The target is the ATP synthase epsilon chain: MADDSAKHLEVALVAAERTVWQGQAKIVIARTTDGDVGILPGHAPLLGLLQGGTVQVRTVDDEYFVAAAPDGFISVANDRVSILAENAEMGHDIDLEEAKRALEQAQATGTDSEDEQEQVRVAEARVRAAEKAS

The starting nanobody, numbered sequentially along its chain, is: EVQLVESGGGLVQAGGSLRLSCAASGRTLDDYRVGWFRQAPGKERTFVARIGPSRGSTYYADSVKGRFTISRDNAKNTVYLQMNSLKPEDTAIYYCAALDWYSLSDDYDYWGQGTQVTVSS

Backbone model:
């Protein structure tokens, strides 16, 4: 029986120095600066900047997860989906209350520099991913 | 499109237990995040517990952790909140709410009308 790769996506969630998650999915859902996308097998090529810094995945085994991918992008071609973000992280690995405290601290530090603005975006994405994961 | 109906509320003595039900109609809850919220008189509605889609993971507010258990029975299209070791501070109207997992919204889309829980000392 031929392998029916048209029924699934090959997904990689990649941080700066490692693959955070890799596997097969039925659908990948993300909000991009150009709009919301739902990626199914057969999707046309796409390159998008993530807005809000989260990605939602339903695996071929019907497991559901959310990941933080702040300042990340999503690349789709030939049923392959790559999500790249320096600070990528699985939502279920994030302690929600710790993430909320980190967000408050990042906001209190200020947003005058790019590094400070990035810290806020990273903290926001982590809170959002943790809340959506549970 | 989805309608939620809470039941199981009532008057109970402190230390007692109640089990709330959130029955859904219109669509199955299999792919929904479902949460319980409560609102005491004169207060804002607050989070109690939530459960992810299908046989999803659970999350609890610190004030109820260890005493309350959220669960789902997808065959009955119902989500439950088992409330043990009830305290007078748990007195509130309890609401269930649902959000389609495929939605990118941060807010729950569907809300029930609520069920009253009153815990007397």
């Amino acid at each position: 029986m031929a392998d029916d790769s048209a029924k699934h996506l090959e997904v990689a969630l990649v941080a700066a120095e490692r693959t955070v998650w890799q596997g097969q999915a039925k659908i990948v859902i993300a909000r991009t600066t150009d709009g919301d996308v739902g990626i199914l097998p057969g999707h046309a090529p796409l390159l998008g900047l993530l807005q809000g810094g989260t990605v939602q995945v339903r695996t071929v085994d019907d497991e559901y997860f959310v990941a933080a991918a702040p300042d990340g992008f999503i690349s789709v071609a030939n049923d392959r989906v790559s999500i790249l973000a320096e600070n990528a992280e699985m939502g279920h690995d994030i302690d929600l209350e710790e993430a909320k405290r980190a967000l408050e601290q990042a906001q209190a530090t200020g947003t005058d520099s790019e590094d400070e603005q990035e810290q806020v975006r990273v903290a926001e994405a982590r809170v959002r991913a943790a809340e959506k994961a549970s | 499109e989805v309608q939620l109906v809470e039941s199981g509320g009532g008057l109970v003595q402190a230390g007692g237990s109640l089990r709330l039900s959130c029955a859904a109609s219109g669509r199955t809850l299999d792919d929904y995040r479902v949460g319980w919220f409560r609102q005491a008189p004169g207060k804002e509605r607050t989070f109690v517990a939530r459960i992810g889609p299908s046989r999803g993971s659970t999350y609890y507010a610190d004030s109820v952790k260890g005493r309350f258990t959220i669960s789902r029975d997808n065959a009955k299209n119902t989500v439950y909140l088992q409330m043990n070791s009830l305290k007078p501070e748990d007195t509130a109207i309890y609401y269930c709410a649902a959000l389609d997992w495929y939605s990118l919204s941060d807010d729950y889309d569907y809300w029930g009308q609520g069920t009253q829980v009153t815990v007397s000392s």

All structures here are computed models, so every effect on binding is a prediction rather than a measurement.

Round 1 introduces Asp31Trp, Arg55Lys and Tyr102Glu into the starting nanobody, and predicted binding is stronger. In CDR1, Asp31 gives up a salt bridge to target Arg58 and a hydrogen bond to target Tyr64, while the tryptophan lies against both and target Asp62. Its broad ring may compensate by burying more surface. In CDR3, Glu102 keeps the tyrosine's contact with target Ile29 but loses Ile27 and a hydrogen bond to Arg58. Position 55 in CDR2 has no lasting contact either way. Elsewhere, binder Arg33 gains a hydrogen bond to target Tyr64. All three mutations enter the current lead, with their separate contributions unresolved.

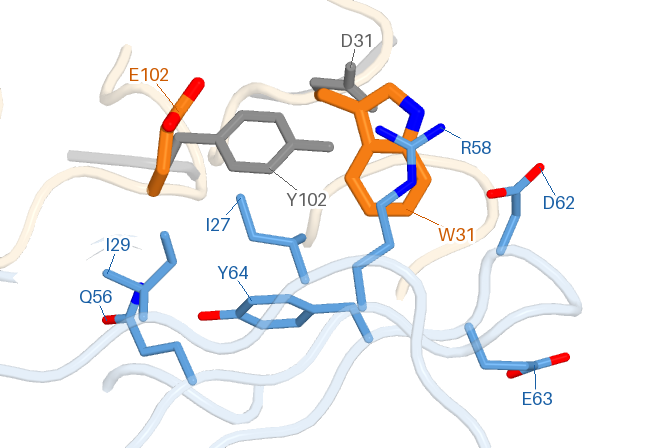
Tyr102Glu and Asp31Trp near target Ile29, Arg58, Asp62 and Tyr64, with old side chains gray, new ones orange and target residues blue. These views use one predicted model apiece and draw its polar contacts as dashes; the text goes by what most predictions agree on, which may be fewer bonds.

Round 2 combines Arg50Tyr, Leu104Phe and Asp106Gly, and the variant falls far behind in the prediction. It cannot be placed reliably on the target. In the current lead, Arg50 in CDR2 hydrogen bonds to the backbone of target Glu131. In CDR3, Leu104 rests against target Ile29, Arg31, Asp36 and Gln56, and Asp106 forms a salt bridge with target Arg128. Lost polar contacts or crowding by the new rings could be responsible.

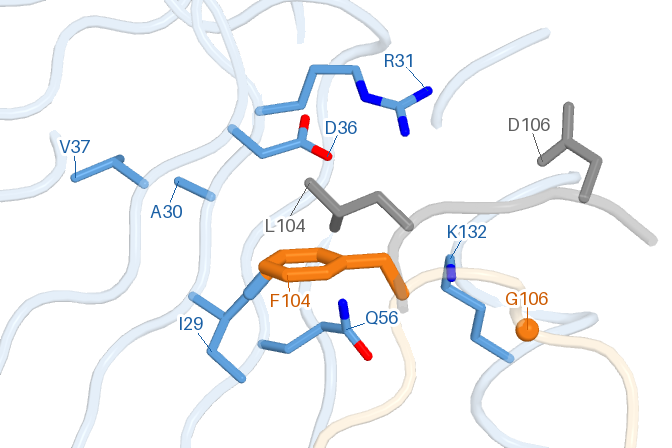
Leu104Phe and Asp106Gly with target Ile29, Arg31, Asp36 and Lys132.

With Ser57Gly, Glu102Met and Ser105Phe in round 3, predicted binding is weaker. Met102 meets target Ile29, as the glutamate does. Gly57 in CDR2 only grazes target Ala133 and Ser134, loosening the serine's contact with the latter. Phe105 in CDR3 brushes target Arg31 and Lys132 and lacks the backbone hydrogen bond to Lys132 seen with serine. These two losses may explain the decline, and the current lead is retained.

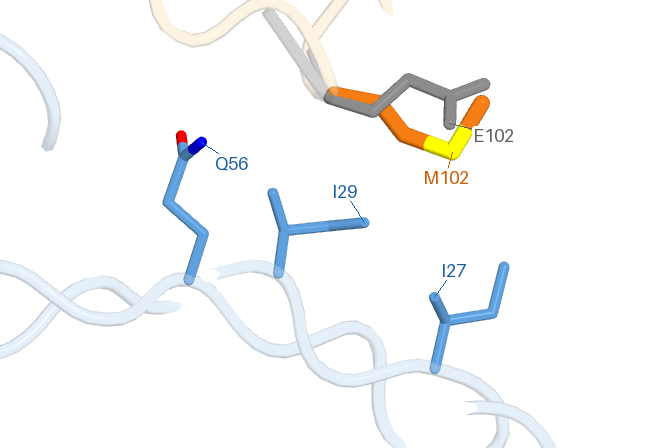
Glu102Met beside target Ile27, Ile29 and Gln56.

Round 4 tests Trp31Ile, Arg33Glu and Pro53Leu, giving a much poorer predicted binder. No dependable binding mode emerges. In the current lead, Trp31 and the CDR2 residue Pro53 both touch target Tyr64, while Arg33 in CDR1 hydrogen bonds to that tyrosine and the backbone of target Lys132. Glutamate might seem a better neighbor for a lysine, but it cannot donate a hydrogen bond to a backbone carbonyl. Disturbing so much around Tyr64 plausibly adds to the damage.

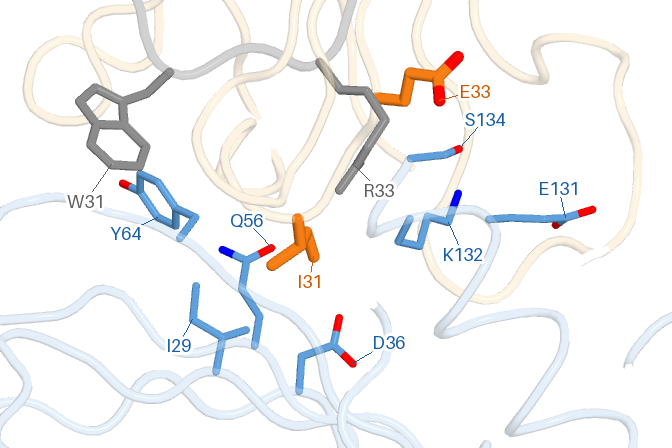
Arg33Glu and Trp31Ile with target Gln56, Tyr64 and Lys132.

In round 5, Arg50Asn, Ser57Ile and Tyr59Ser make predicted binding much weaker. All lie in CDR2. Asn50 touches target Ser134 but loses the arginine's hydrogen bond to Glu131, and Ile57 merely skims target His92, Ala133 and Ser134. Ser59 forfeits the tyrosine's contact with target Leu96 and its hydrogen bond to Glu97. The shorter side chains at 50 and 59 probably cannot reach the target's helices.

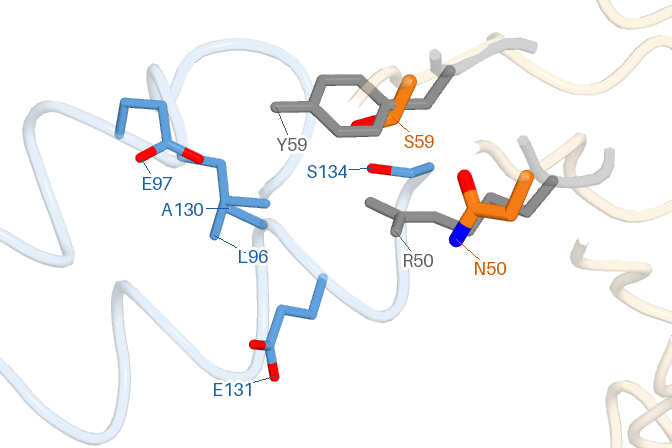
Arg50Asn and Tyr59Ser with target Leu96, Glu97, Glu131 and Ser134.

Round 6 brings Arg50Lys, Ser57Asp and Ser103Thr, which come out far behind in the prediction. The modeled placement is uncertain. Lysine preserves the charge at position 50 but lacks the branched hydrogen-bonding group that arginine offers to target Glu131. Aspartate puts a negative charge where Ser57 meets target Ser134, while Ser103 in CDR3 has only glancing contacts with target Gln56 and Lys132. Keeping the charge at 50 is not enough in this combination.

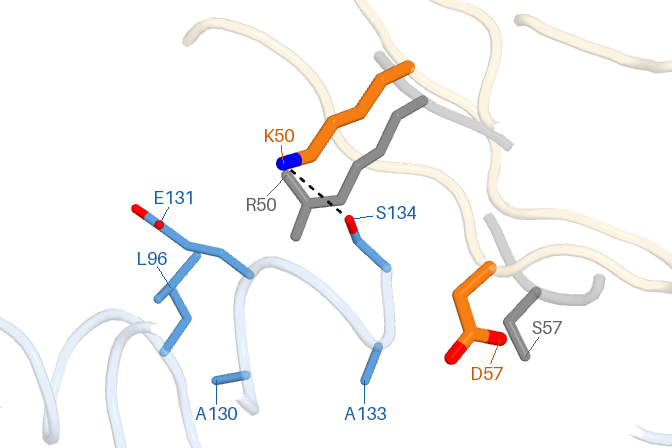
Arg50Lys and Ser57Asp near target Glu131, Ala133 and Ser134.

Round 7 applies Ser57Arg, Thr58Gly and Glu102Met, and the result is a better predicted binder. The long Arg57 side chain trades target Ser134 for His92, lying against it and hydrogen bonding to its backbone. Binder position 58 in CDR2 loses only a marginal contact with target Ser134. Met102 touches both Ile27 and Ile29, a greasy target patch that should suit methionine better than glutamate. Binder Arg33 also gains a hydrogen bond to target Gln56, although binder Trp101 loses one. Met102 also features in round 3, so it does not ensure a gain, and no single mutation can take the credit. All three join the current lead.

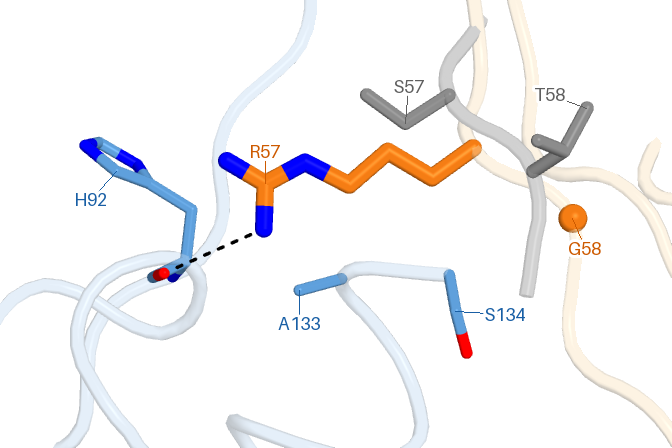
Ser57Arg and Thr58Gly with target His92, Ala133 and Ser134.

Trp31Val, Arg33Gln and Arg57Gln follow in round 8, and predicted binding is far weaker. Val31 retains only a faint contact with target Tyr64, where tryptophan also covers Arg58, Asp62 and Glu63. Gln33 lacks the arginine's hydrogen bonds to target Gln56, Tyr64 and Lys132, and Gln57 no longer reaches target His92. Binder Trp101 leaves target Ile27 and Ile29 and gains Phe65 and Val66, suggesting that the nanobody slips when these side chains are shortened.

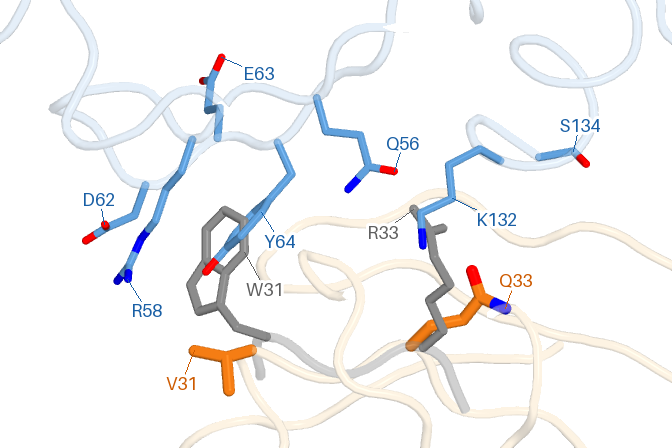
Arg33Gln and Trp31Val with target Gln56, Arg58, Tyr64 and Lys132.

Round 9 makes the single mutation Leu104Ser, which comes out ahead in the prediction. Leucine simply rests against target Arg31 and Asp36, whereas serine hydrogen bonds to both. A small hydroxyl group, able to donate and accept, appears to suit this charged pair better than a hydrocarbon. Ser104 is carried into the current lead.

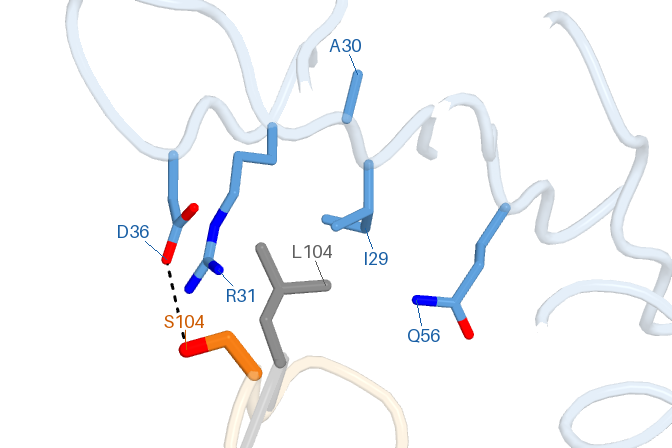
Leu104Ser beside target Arg31 and Asp36.

Gly52Met, alone in round 10, yields a far poorer predicted binder. The model finds no convincing complex. Gly52 in CDR2 makes only slight contact with target Ser134, so lost contacts explain little. There may be no room for a side chain, or the loop may need glycine's backbone freedom.

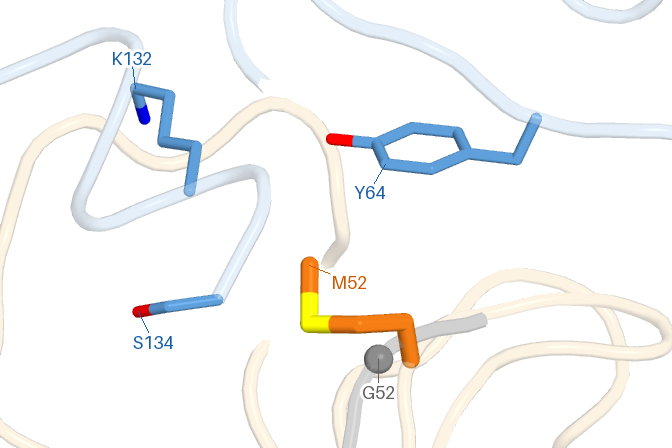
Gly52Met near target Tyr64, Lys132 and Ser134.

In round 11, Ser104Gly leaves predicted binding much weaker. The hydrogen bonds to target Arg31 and Asp36 disappear, and binder Arg33 loses its own to target Gln56 and Tyr64. Small size alone therefore seems not to explain serine's advantage over leucine. Glycine offers neither a hydroxyl nor leucine's contact surface, and may loosen CDR3.

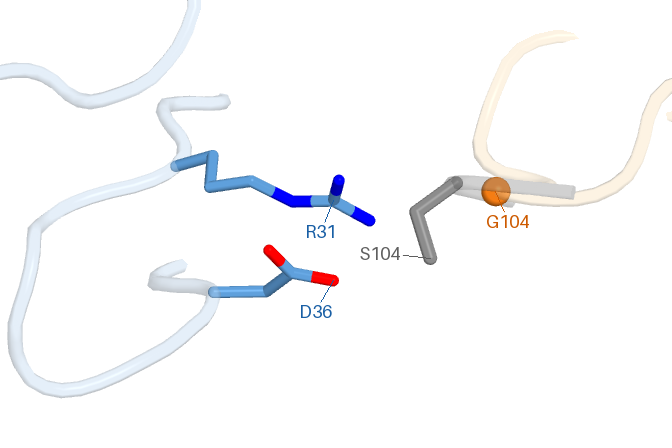
Ser104Gly beside target Arg31 and Asp36.

Round 12 joins Gly52Asp, Tyr59Phe and Ser104Phe, and this variant trails far behind in the prediction. Its position on the target is unresolved. The phenylalanines remove the hydroxyls through which Tyr59 bonds to target Glu97 and Ser104 to target Arg31 and Asp36. Aspartate also adds a side chain at 52, where methionine alone is poorly tolerated. Any of these could contribute.

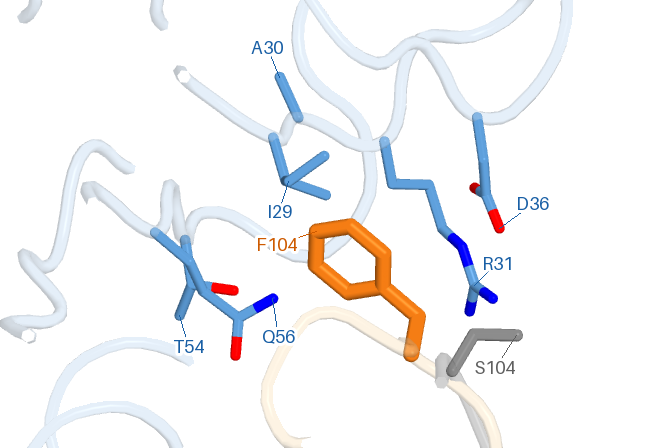
Ser104Phe with target Ile29, Arg31, Asp36 and Gln56.

Arg33Asp, Arg50Ile and Ser54Lys make up round 13 and give much weaker predicted binding. No trustworthy pose results. In the current lead, Arg33 links target Gln56, Tyr64 and Lys132, Arg50 now hydrogen bonds to target Ser134, and Ser54 in CDR2 bonds to the backbone of target Asp62. Aspartate and isoleucine cannot replace the arginines as donors, and lysine may be too long for the serine's place.

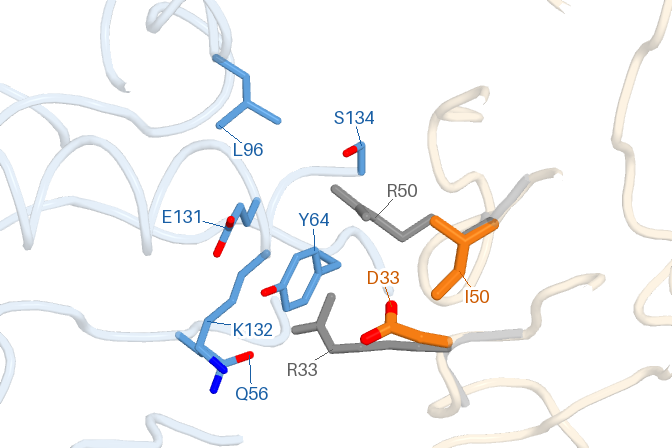
Arg33Asp and Arg50Ile laid onto the earlier design's pose, with target Gln56, Tyr64, Lys132 and Ser134.

Round 14 uses Arg33Lys, Arg50Ile and Arg57Ile, producing a far poorer predicted binder. The model cannot settle on a binding mode. Lys33 keeps the charge but is unlikely to bridge target Gln56, Tyr64 and Lys132 as arginine does. The isoleucines replace longer side chains that reach target Ser134 and His92. Which loss matters most is unknown.

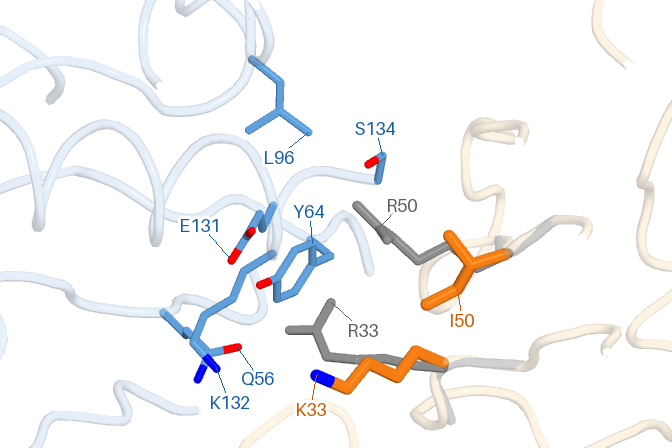
Arg33Lys and Arg50Ile laid onto the earlier design's pose, with target Gln56, Tyr64, Lys132 and Ser134.

With Ser54Phe in round 15, the design comes out far behind in the prediction. It has no reliable placement. The mutation removes the hydroxyl next to the backbone of target Asp62 and inserts a bulky ring. Together with round 13, this suggests that the site needs a small polar residue.

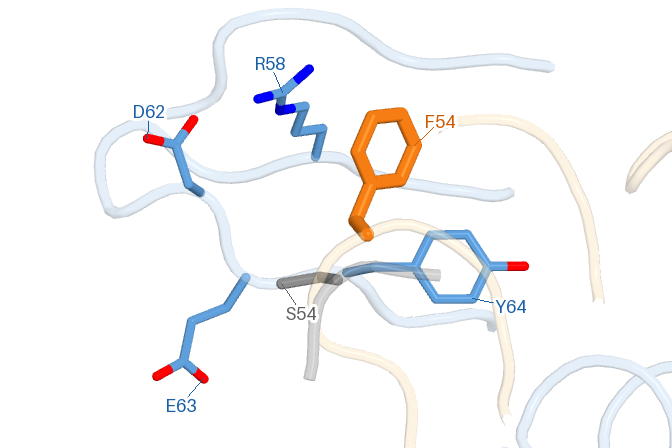
Ser54Phe near target Asp62, Glu63 and Tyr64.

Round 16 tests Trp101Gln, and predicted binding is far weaker. A well-defined complex no longer forms in the model. Trp101 in CDR3 spreads across target Ile27, Ile29, Gln56, Val57, Arg58 and Tyr64. The smaller, polar glutamine probably cannot cover this largely hydrophobic strand surface.

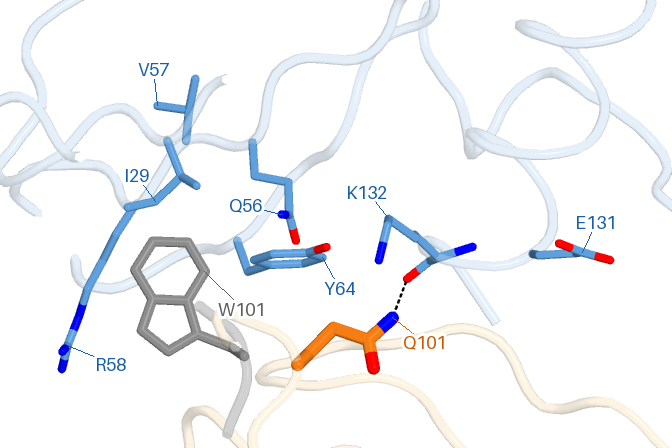
Trp101Gln with target Ile29, Gln56, Val57, Arg58 and Tyr64.

The best design is that of round 9, carrying Asp31Trp, Arg55Lys, Ser57Arg, Thr58Gly, Tyr102Met and Leu104Ser. It is a far better predicted binder than the starting nanobody, and its interface is modeled with confidence.

Its sequence is: EVQLVESGGGLVQAGGSLRLSCAASGRTLDWYRVGWFRQAPGKERTFVARIGPSKGRGYYADSVKGRFTISRDNAKNTVYLQMNSLKPEDTAIYYCAALDWMSSSDDYDYWGQGTQVTVSS

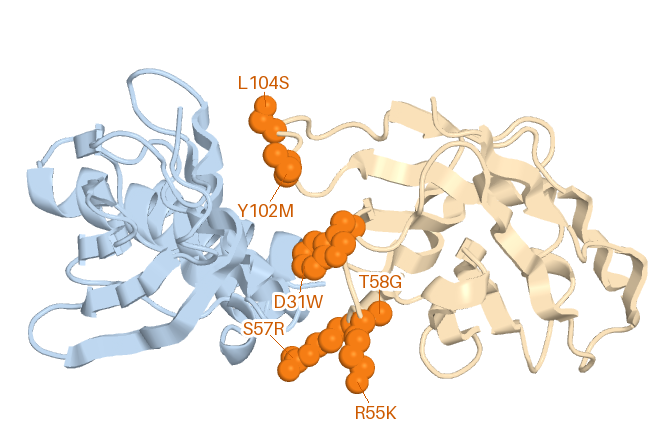
The whole final complex, with the target pale blue, the binder pale orange and side chains that differ from the start as orange spheres.

The predictions favor a binder that covers the target's strands with large hydrophobic side chains and adds well-placed hydrogen bonds around them. Single mutations give the firmest evidence: tryptophan at binder position 101 over target Ile29 and Tyr64, serine at 104 for target Arg31 and Asp36, serine at 54 by target Asp62, and glycine at 52. Combined mutations suggest tryptophan at 31 against target Arg58 and Tyr64, with methionine acceptable at 102 beside target Ile29. They also support arginine at 33, 50 and 57, reaching target Tyr64 and Lys132, Ser134, and His92 respectively, and tyrosine at 59 for target Leu96 and Glu97. The predictions disfavor bulk at 52 or 54, glycine at 104, a smaller polar residue at 101, and combinations that replace Arg33 or Arg50, even with lysine.